The binder covers a stretch of the target made up of one face of a helix, an adjoining strand and nearby loops, a surface that mixes small nonpolar patches with charged side chains. The target is a flavodoxin domain-containing protein from Tetragenococcus halophilus, possibly just one domain of it. The binder is a 67-residue minibinder that meets it mainly through its first helix and fourth strand.

Target sequence: MNILIIYTSKHGFTQECADYLATNIPHKTVVVDLDITYETSFDEYDWIIIGSPIYMGDTRKKVRTYCQENLAELLQQKVALFISCAISTQVDEYFKKGFPPQLYKNAKVSLNFGGELRRNQLNLYERKLTDMVLKKQAEPQGLLYENMEQLIELIGS

Starting binder: MLERLLLDLVDELARAFNGEPRTYVYVDGDLRIFIEARLAGRVVEFEVEVYVEGKETHYRIFTPLER

Computed backbone of the complex, before any changes:
Amino acid sequence: MNILIIYTSKHGFTQECADYLATNIPHKTVVVDLDITYETSFDEYDWIIIGSPIYMGDTRKKVRTYCQENLAELLQQKVALFISCAISTQVDEYFKKGFPPQLYKNAKVSLNFGGELRRNQLNLYERKLTDMVLKKQAEPQGLLYENMEQLIELIGS
Amino acid sequence: MLERLLLDLVDELARAFNGEPRTYVYVDGDLRIFIEARLAGRVVEFEVEVYVEGKETHYRIFTPLER
């Protein structure tokens, strides 16, 4: 079984997620950073994993463009989607807006792998939302290892 | 075709890997592949640069250690 992980990262957190998956999946895993390399061949892979951080309320444009340009081929594949996001209450909205609707609907799983709250990466609405959450109690910061392990278990089975 | 070559090459290098970091060069006409292999926990990490027809691509390939 061969796994392809395609990601883009702004501040390295999404790369940490990709590295965790690649070192813990019990199969050969090819990791491609879309900021460096554009990958368009899927024939050799059994799973395609596509990830993006959330920046200013959205997934990275390179990931959205990549998914749209390769949509027909990706719909023929086992696809998992992930985001790196510290705001857990917005995850469903980020997936709905951040990927082509057909790909999101067809994906085997869509998971948030966590992140660090960085106020300068938030839009105005997100800043207001996080300020409200911080008044009650801060959300956990860092990687959501349970969610990454969920994907690893799904692939391994 | 190139991906199949990379995956097969990495499989062979993983079988020969002894835990020490190594660099490999593969040349076939215009195709040049530079590979750095190192231990990364329970896997071998291959950092791969491919040069063909003036284009450079970069892959990182993670292969579980064989017993």
């Amino acid at each position: 079984m061969n796994i392809l992980i395609i990601y883009t990262s702004k501040h390295g957190f999404t790369q940490e997620c990709a590295d965790y998956l690649a070192t813990n999946i019990p199969h050969k895993t090819v990791v491609v950073d879309l900021d460096i390399t554009y990958e368009t061949s899927f024939d050799e892979y059994d799973w395609i994993i596509i990830g993006s951080p959330i920046y200013m309320g959205d997934t990275r444009k390179k990931v959205r463009t990549y998914c749209q340009e390769n949509l027909a081929e990706l719909l023929q594949q086992k696809v998992a989607l992930f985001i790196s996001c510290a705001i857990s209450t917005q995850v469903d909205e980020y997936f709905k807006k951040g990927f082509p609707p057909q790909l999101y609907k067809n994906a085997k799983v869509s998971l948030n792998f966590g992140g660090e709250l960085r106020r300068n990466q938030l839009n105005l609405y997100e800043r207001k939302l996080t300020d409200m959450v911080l008044k009650k109690q801060a959300e956990p910061q860092g990687l959501l290892y349970e969610n990454m392990e969920q994907l690893i278990e799904l692939i391994g089975s | 075709m190139l991906e199949r070559l990379l995956l097969d090459l990495v499989d062979e290098l993983a079988r020969a890997f002894n835990g020490e970091p190594r660099t490999y060069v593969y040349v076939d006409g215009d195709l040049r592949i530079f590979i750095e292999a190192r231990l990364a926990g329970r896997v071998v990490e291959f950092e791969v640069e491919v040069y063909v027809e003036g284009k450079e691509t970069h892959y990182r390939i993670f292969t579980p250690l064989e017993r």

All structures here are computed, and each outcome reflects a prediction about the interface, not a measured affinity. Every variant is made from the running best and compared with it.

## Variant 1: T57K

Q: The binder's T57, in strand 4, rests against target T37. What happens with T57K?

A: Predicted binding is stronger, and the variant becomes the running best. K57 still touches T37. Its positive charge may suit the nearby target E39, though no salt bridge appears.

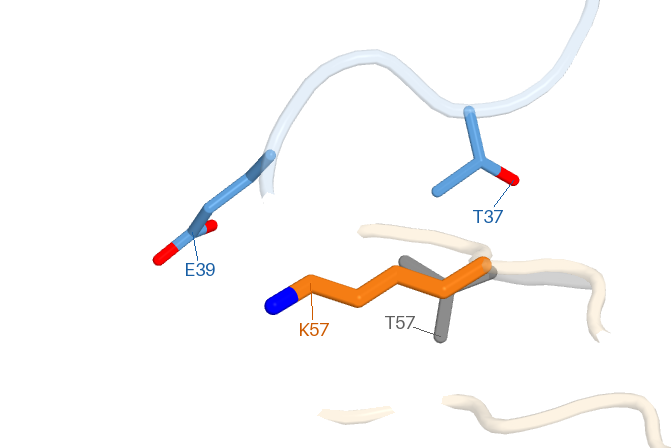
T57K with target T37 and E39, showing the old side chain in gray, the new one in orange and target residues in blue. The close-ups each come from a single predicted structure, whose polar contacts are dashed; the discussion ignores those that don't recur across predictions.

## Variant 2: L39E

Q: The binder's L39, in strand 2, has no lasting contact with the target. What does L39E do?

A: This variant is expected to be a stronger binder, so the change is carried forward. The glutamate makes no lasting contact either, leaving the gain unexplained by the interface.

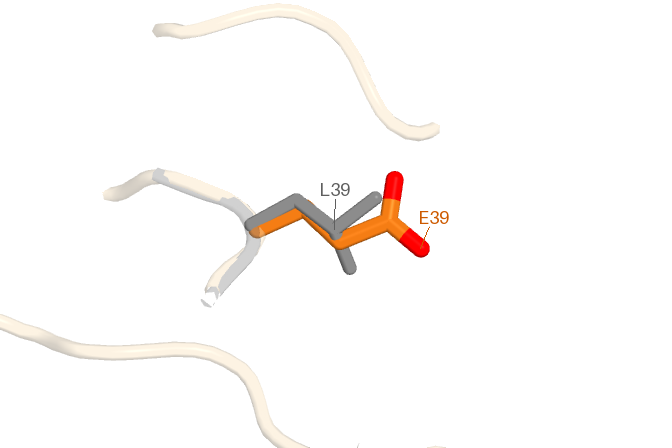
L39E, with no target residue near enough to draw.

## Variant 3: R60S

Q: In strand 4, the binder's R60 forms a salt bridge with target D19 and pairs its backbone with target V31. How does R60S fare?

A: It is predicted to bind more weakly and is dropped. The backbone hydrogen bond survives, but short, neutral serine cannot form the salt bridge, which is the likely cost.

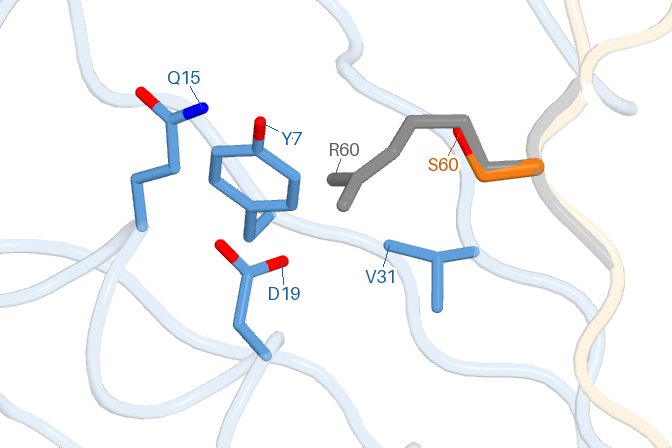
R60S with target Y7, Q15, D19 and V31.

## Variant 4: L7W

Q: The binder's L7, in helix 1, lies against target K28 and E44 and has a backbone hydrogen bond with K28. What follows from L7W?

A: The change is predicted to destabilize the complex and is not kept. Tryptophan touches target K28, V30 and Y45, but the hydrogen bond goes, and both this position and binder R4 lose their packing against E44. The bulky ring probably disturbs how the helix sits.

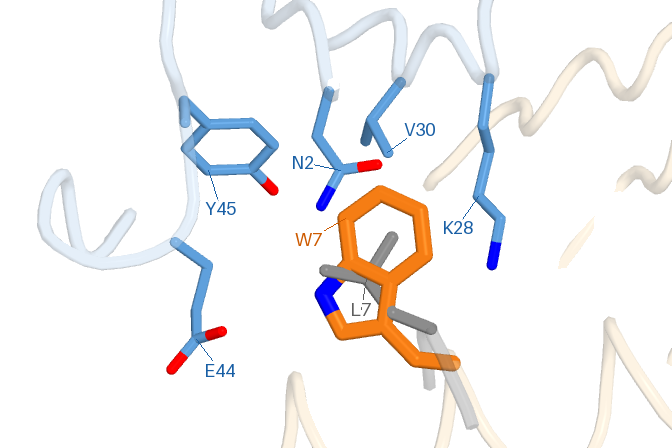
L7W with target N2, K28, V30, E44 and Y45.

## Variant 5: P64N

Q: The binder's P64, in strand 4, nestles against target P26 and H27. What is the effect of P64N?

A: Predicted binding is weaker, so proline stays. Asparagine only grazes target I25, P26 and H27. Proline's rigid, nonpolar ring seems to fit this loop better than a flexible, polar side chain.

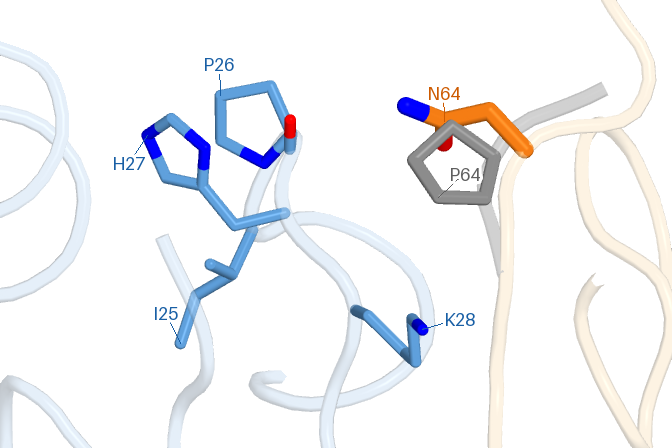
P64N with target I25, P26, H27 and K28.

## Variant 6: R60F

Q: The binder's R60 links to target D19 by charge and to V31 by backbone. What about R60F?

A: The variant is expected to be a weaker binder and is set aside. As with serine, only the backbone bond remains. A small and a large neutral residue giving the same result suggests that the charge pairing matters more than bulk.

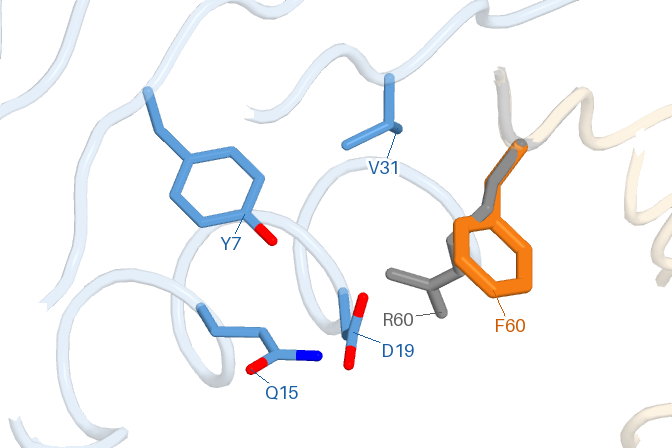
R60F with target Y7, Q15, D19 and V31.

## Variant 7: R4K

Q: The binder's R4, in helix 1, leans on target E44 and forms a salt bridge with it. How does R4K compare?

A: Predicted binding is about the same, and the running best stands. Lysine touches E44 without the salt bridge. Keeping a positive charge nearby may be enough.

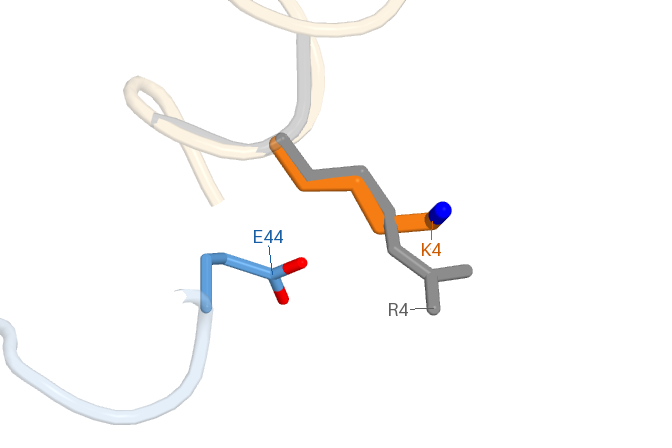
R4K with target E44.

## Variant 8: F62Y

Q: The binder's F62, in strand 4, sits against target A22, T23 and V31 and pairs its backbone with T29. What does F62Y bring?

A: It is predicted to bind about as tightly and is not adopted. Tyrosine keeps these contacts, presumably because the same ring makes them. Binder R60 also gains a hydrogen bond to target Y7 and packing against V31, without clear benefit.

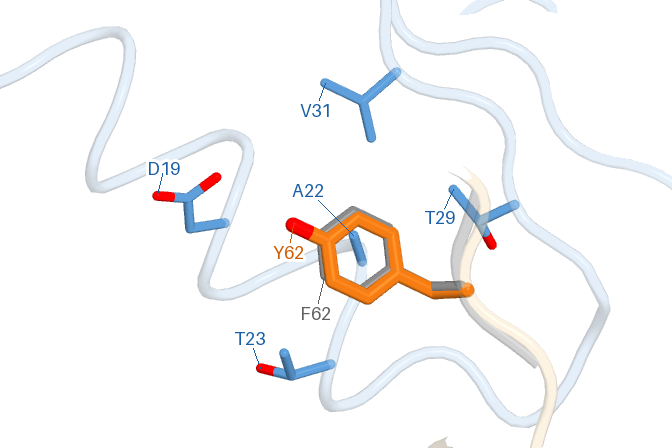
F62Y with target D19, A22, T23, T29 and V31.

## Variant 9: E56I

Q: The binder's E56 belongs to strand 4 but makes no consistent target contact. What comes of E56I?

A: Predicted binding hardly moves, and E56 remains. Isoleucine does not engage the target either, so its nonpolar surface apparently has nothing there to cover.

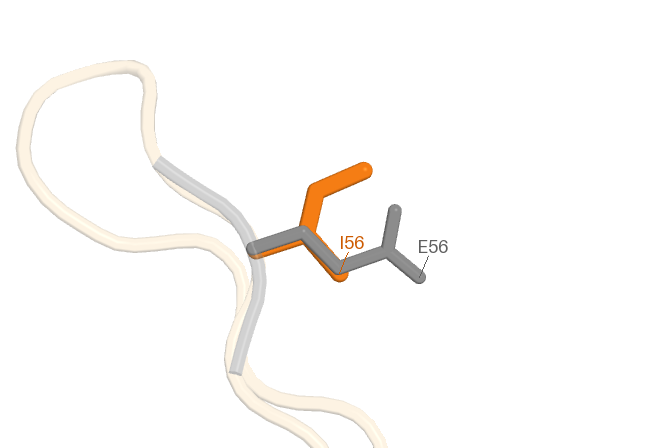
E56I, with no target residue within drawing range.

## Variant 10: I61L

Q: The binder's I61, in strand 4, fits against target K28 and V30. What happens with its isomer, in I61L?

A: The variant is predicted to bind more weakly and is discarded. Leucine keeps V30 but loses K28. Shape is the likely reason: isoleucine branches next to the backbone, which generally suits strands and here may help it span both residues.

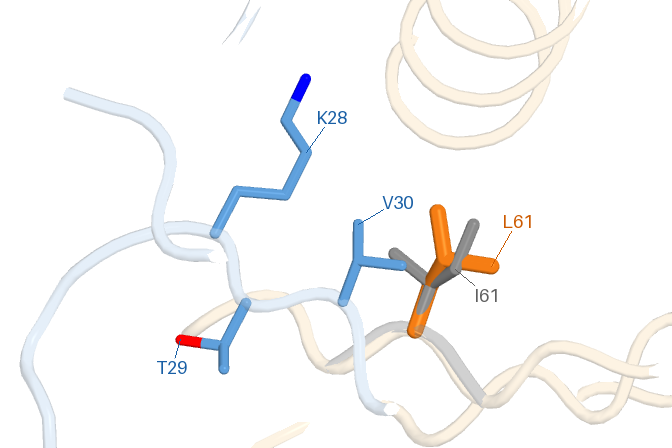
I61L with target K28, T29 and V30.

## Variant 11: E3H

Q: The binder's E3, in helix 1, touches target S41 and E39, the latter also negatively charged. What does E3H do?

A: The change is predicted to stabilize the complex and joins the running best. Histidine hydrogen-bonds to target E39 and Y45 and lies against both, as well as S41. Relief of charge repulsion and the new bonds probably both help.

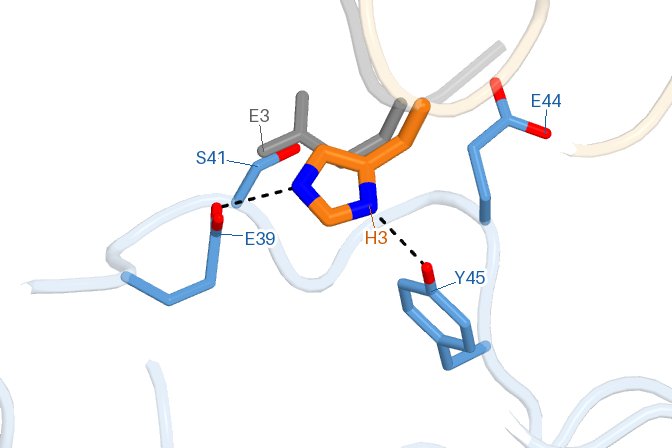
E3H with target E39, S41, E44 and Y45.

## Variant 12: E49R

Q: The binder's E49, in strand 3, has no regular partner on the target. How does the charge reversal E49R fare?

A: Predicted binding is essentially level, so the change is not kept. Arginine finds no partner either, suggesting that charge here matters little to the interface.

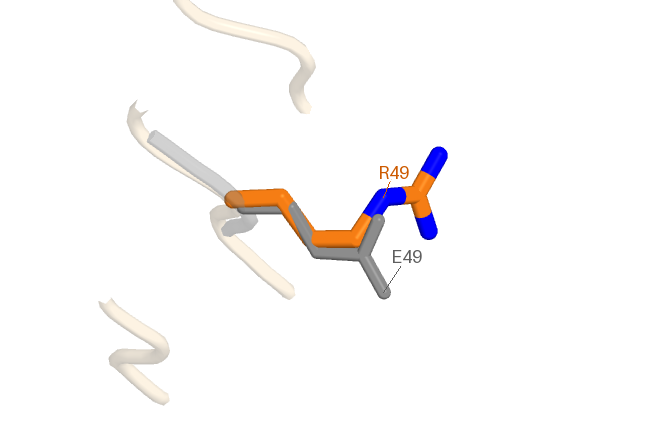
E49R, with no target residue close enough to show.

## Variant 13: R67Q

Q: The binder's C-terminal R67 makes no lasting target contact. What is the effect of R67Q?

A: The variant is expected to be a comparable binder, and R67 stays. Glutamine is likewise unengaged, as fits a tail outside the interface.

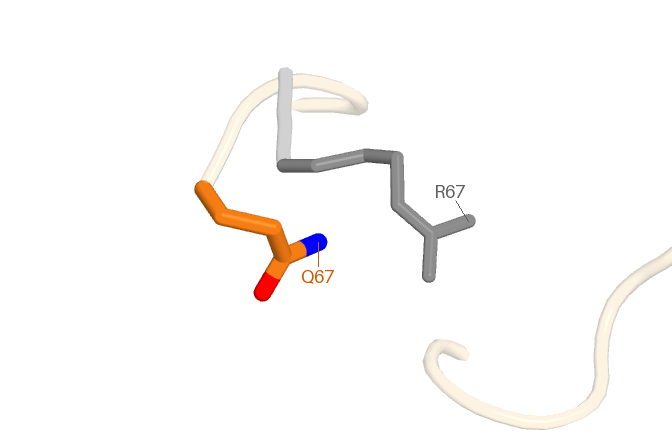
R67Q, with no target residue near enough to draw.

## Variant 14: E66P

Q: The binder's E66, in the same tail, also lacks a consistent target contact. What follows from E66P?

A: There is no clear shift in predicted binding, and the running best holds. Proline adds no contact, and restricting the backbone here seems to matter little.

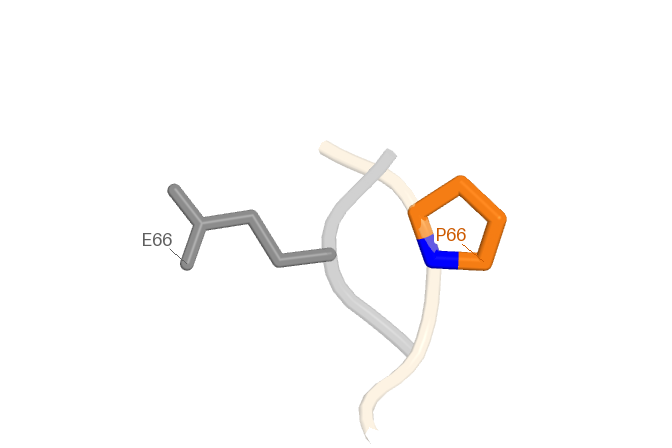
E66P, with no target residue within drawing range.

## Variant 15: R42K

Q: From a loop, the binder's R42 hydrogen-bonds to target N24. How does R42K compare?

A: It is predicted to bind similarly and is not carried forward. Lysine keeps the hydrogen bond and also rests against N24. Either long hydrogen-bond donor appears to serve.

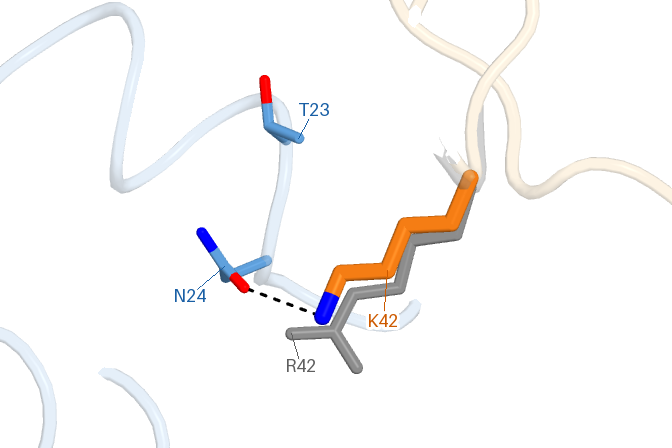
R42K with target T23 and N24.

## Variant 16: V10T

Q: The binder's V10, in helix 1, just brushes target K28. What does V10T bring?

A: Predicted binding stays much the same, so valine remains. Threonine hydrogen-bonds to K28, binder T63 also bonds to and touches K28, and binder L7 meets target N2. Such polar bonds may do little more than replace bonds to water.

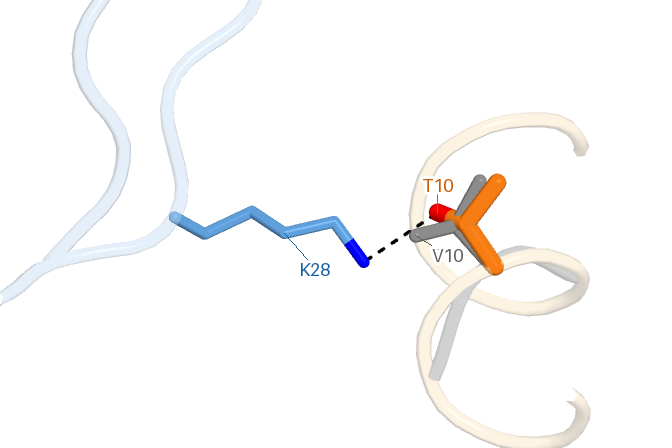
V10T with target K28.

## Variant 17: V43A

Q: The binder's V43, in strand 3, lies against target T23. What happens with V43A?

A: The variant is expected to bind about equally well and is not adopted. The smaller alanine only skims T23, which suggests that this contact contributes little.

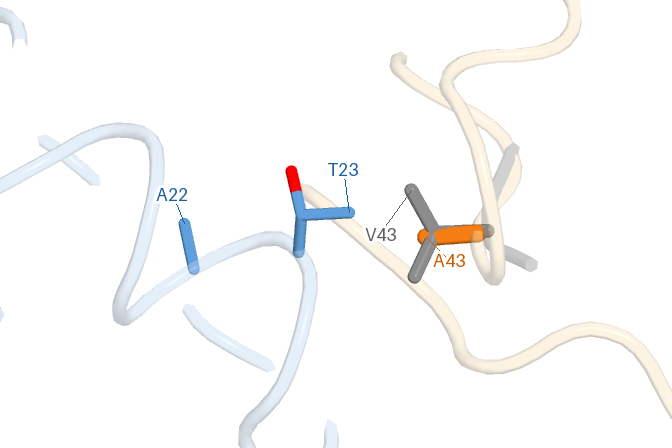
V43A with target A22 and T23.

## Variant 18: F62Y

Q: The binder's F62 still covers target A22, T23 and V31 and pairs with T29. What does F62Y do now that H3 is present?

A: Again predicted binding is about unchanged, and F62 stays. Tyrosine preserves the contacts, and binder R60 once more gains a hydrogen bond to target Y7. The added hydroxyl seems merely tolerated.

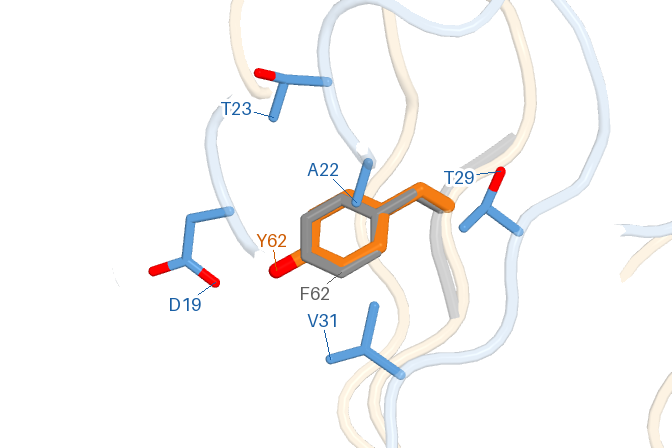
F62Y with target D19, A22, T23, T29 and V31.

## Variant 19: R4K

Q: The binder's R4 still has its packing and salt bridge with target E44. How does R4K fare next to H3?

A: The predicted stability of the complex is similar, and R4 is retained. As before, lysine touches E44 without the salt bridge, so that particular bond appears dispensable while the charge remains.

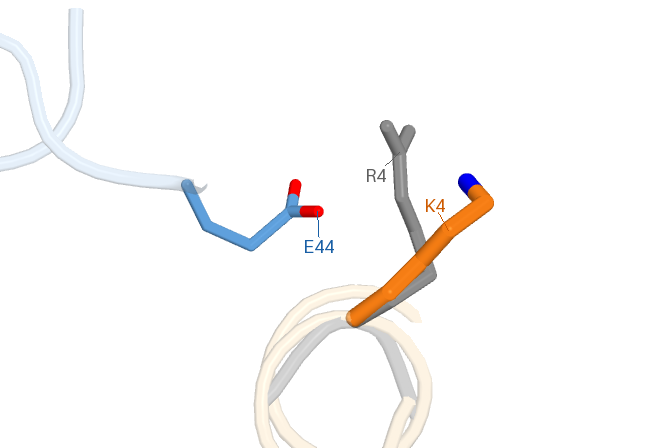
R4K with target E44.

## The resulting design

The overall best is variant 11, carrying T57K, L39E and E3H. It is predicted to bind far more tightly than the starting design, and its modelled interface is a confident one.

Final binder: MLHRLLLDLVDELARAFNGEPRTYVYVDGDLRIFIEAREAGRVVEFEVEVYVEGKEKHYRIFTPLER

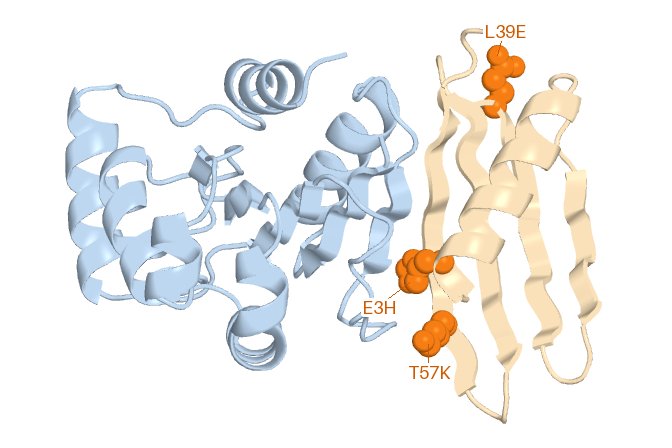
The whole final complex, with the target in pale blue, the binder in pale orange and the side chains that differ from the start as orange spheres.

## What this target wants

The predictions favor a binder strand whose backbone pairs with target T29 and V31, here through positions 62 and 60. Along it, they favor arginine at 60 for target D19, isoleucine at 61 for K28 and V30, and proline at 64 for P26 and H27. Either phenylalanine or tyrosine at 62 covers A22, T23 and V31. Lysine is preferred to threonine at 57, beside target T37. Binder H58 and Y59 also contact this region, but neither is varied.

On the binder's helix, the predictions favor histidine at 3, bonding to target E39 and Y45, and leucine at 7, against K28 and E44. Arginine and lysine serve alike at 4, while the salt bridge from binder D11 to target K28 is untested. Away from the interface, glutamate is favored over leucine at binder position 39, for reasons the contacts do not reveal.

The predictions argue against an acidic side chain next to target E39, loss of the positive charge facing D19, a bulky ring at binder position 7, and swaps that loosen the fit at 61 or 64. The changes tried at binder positions 10, 42, 43, 49, 56, 66 and 67 make little predicted difference, even where they add hydrogen bonds.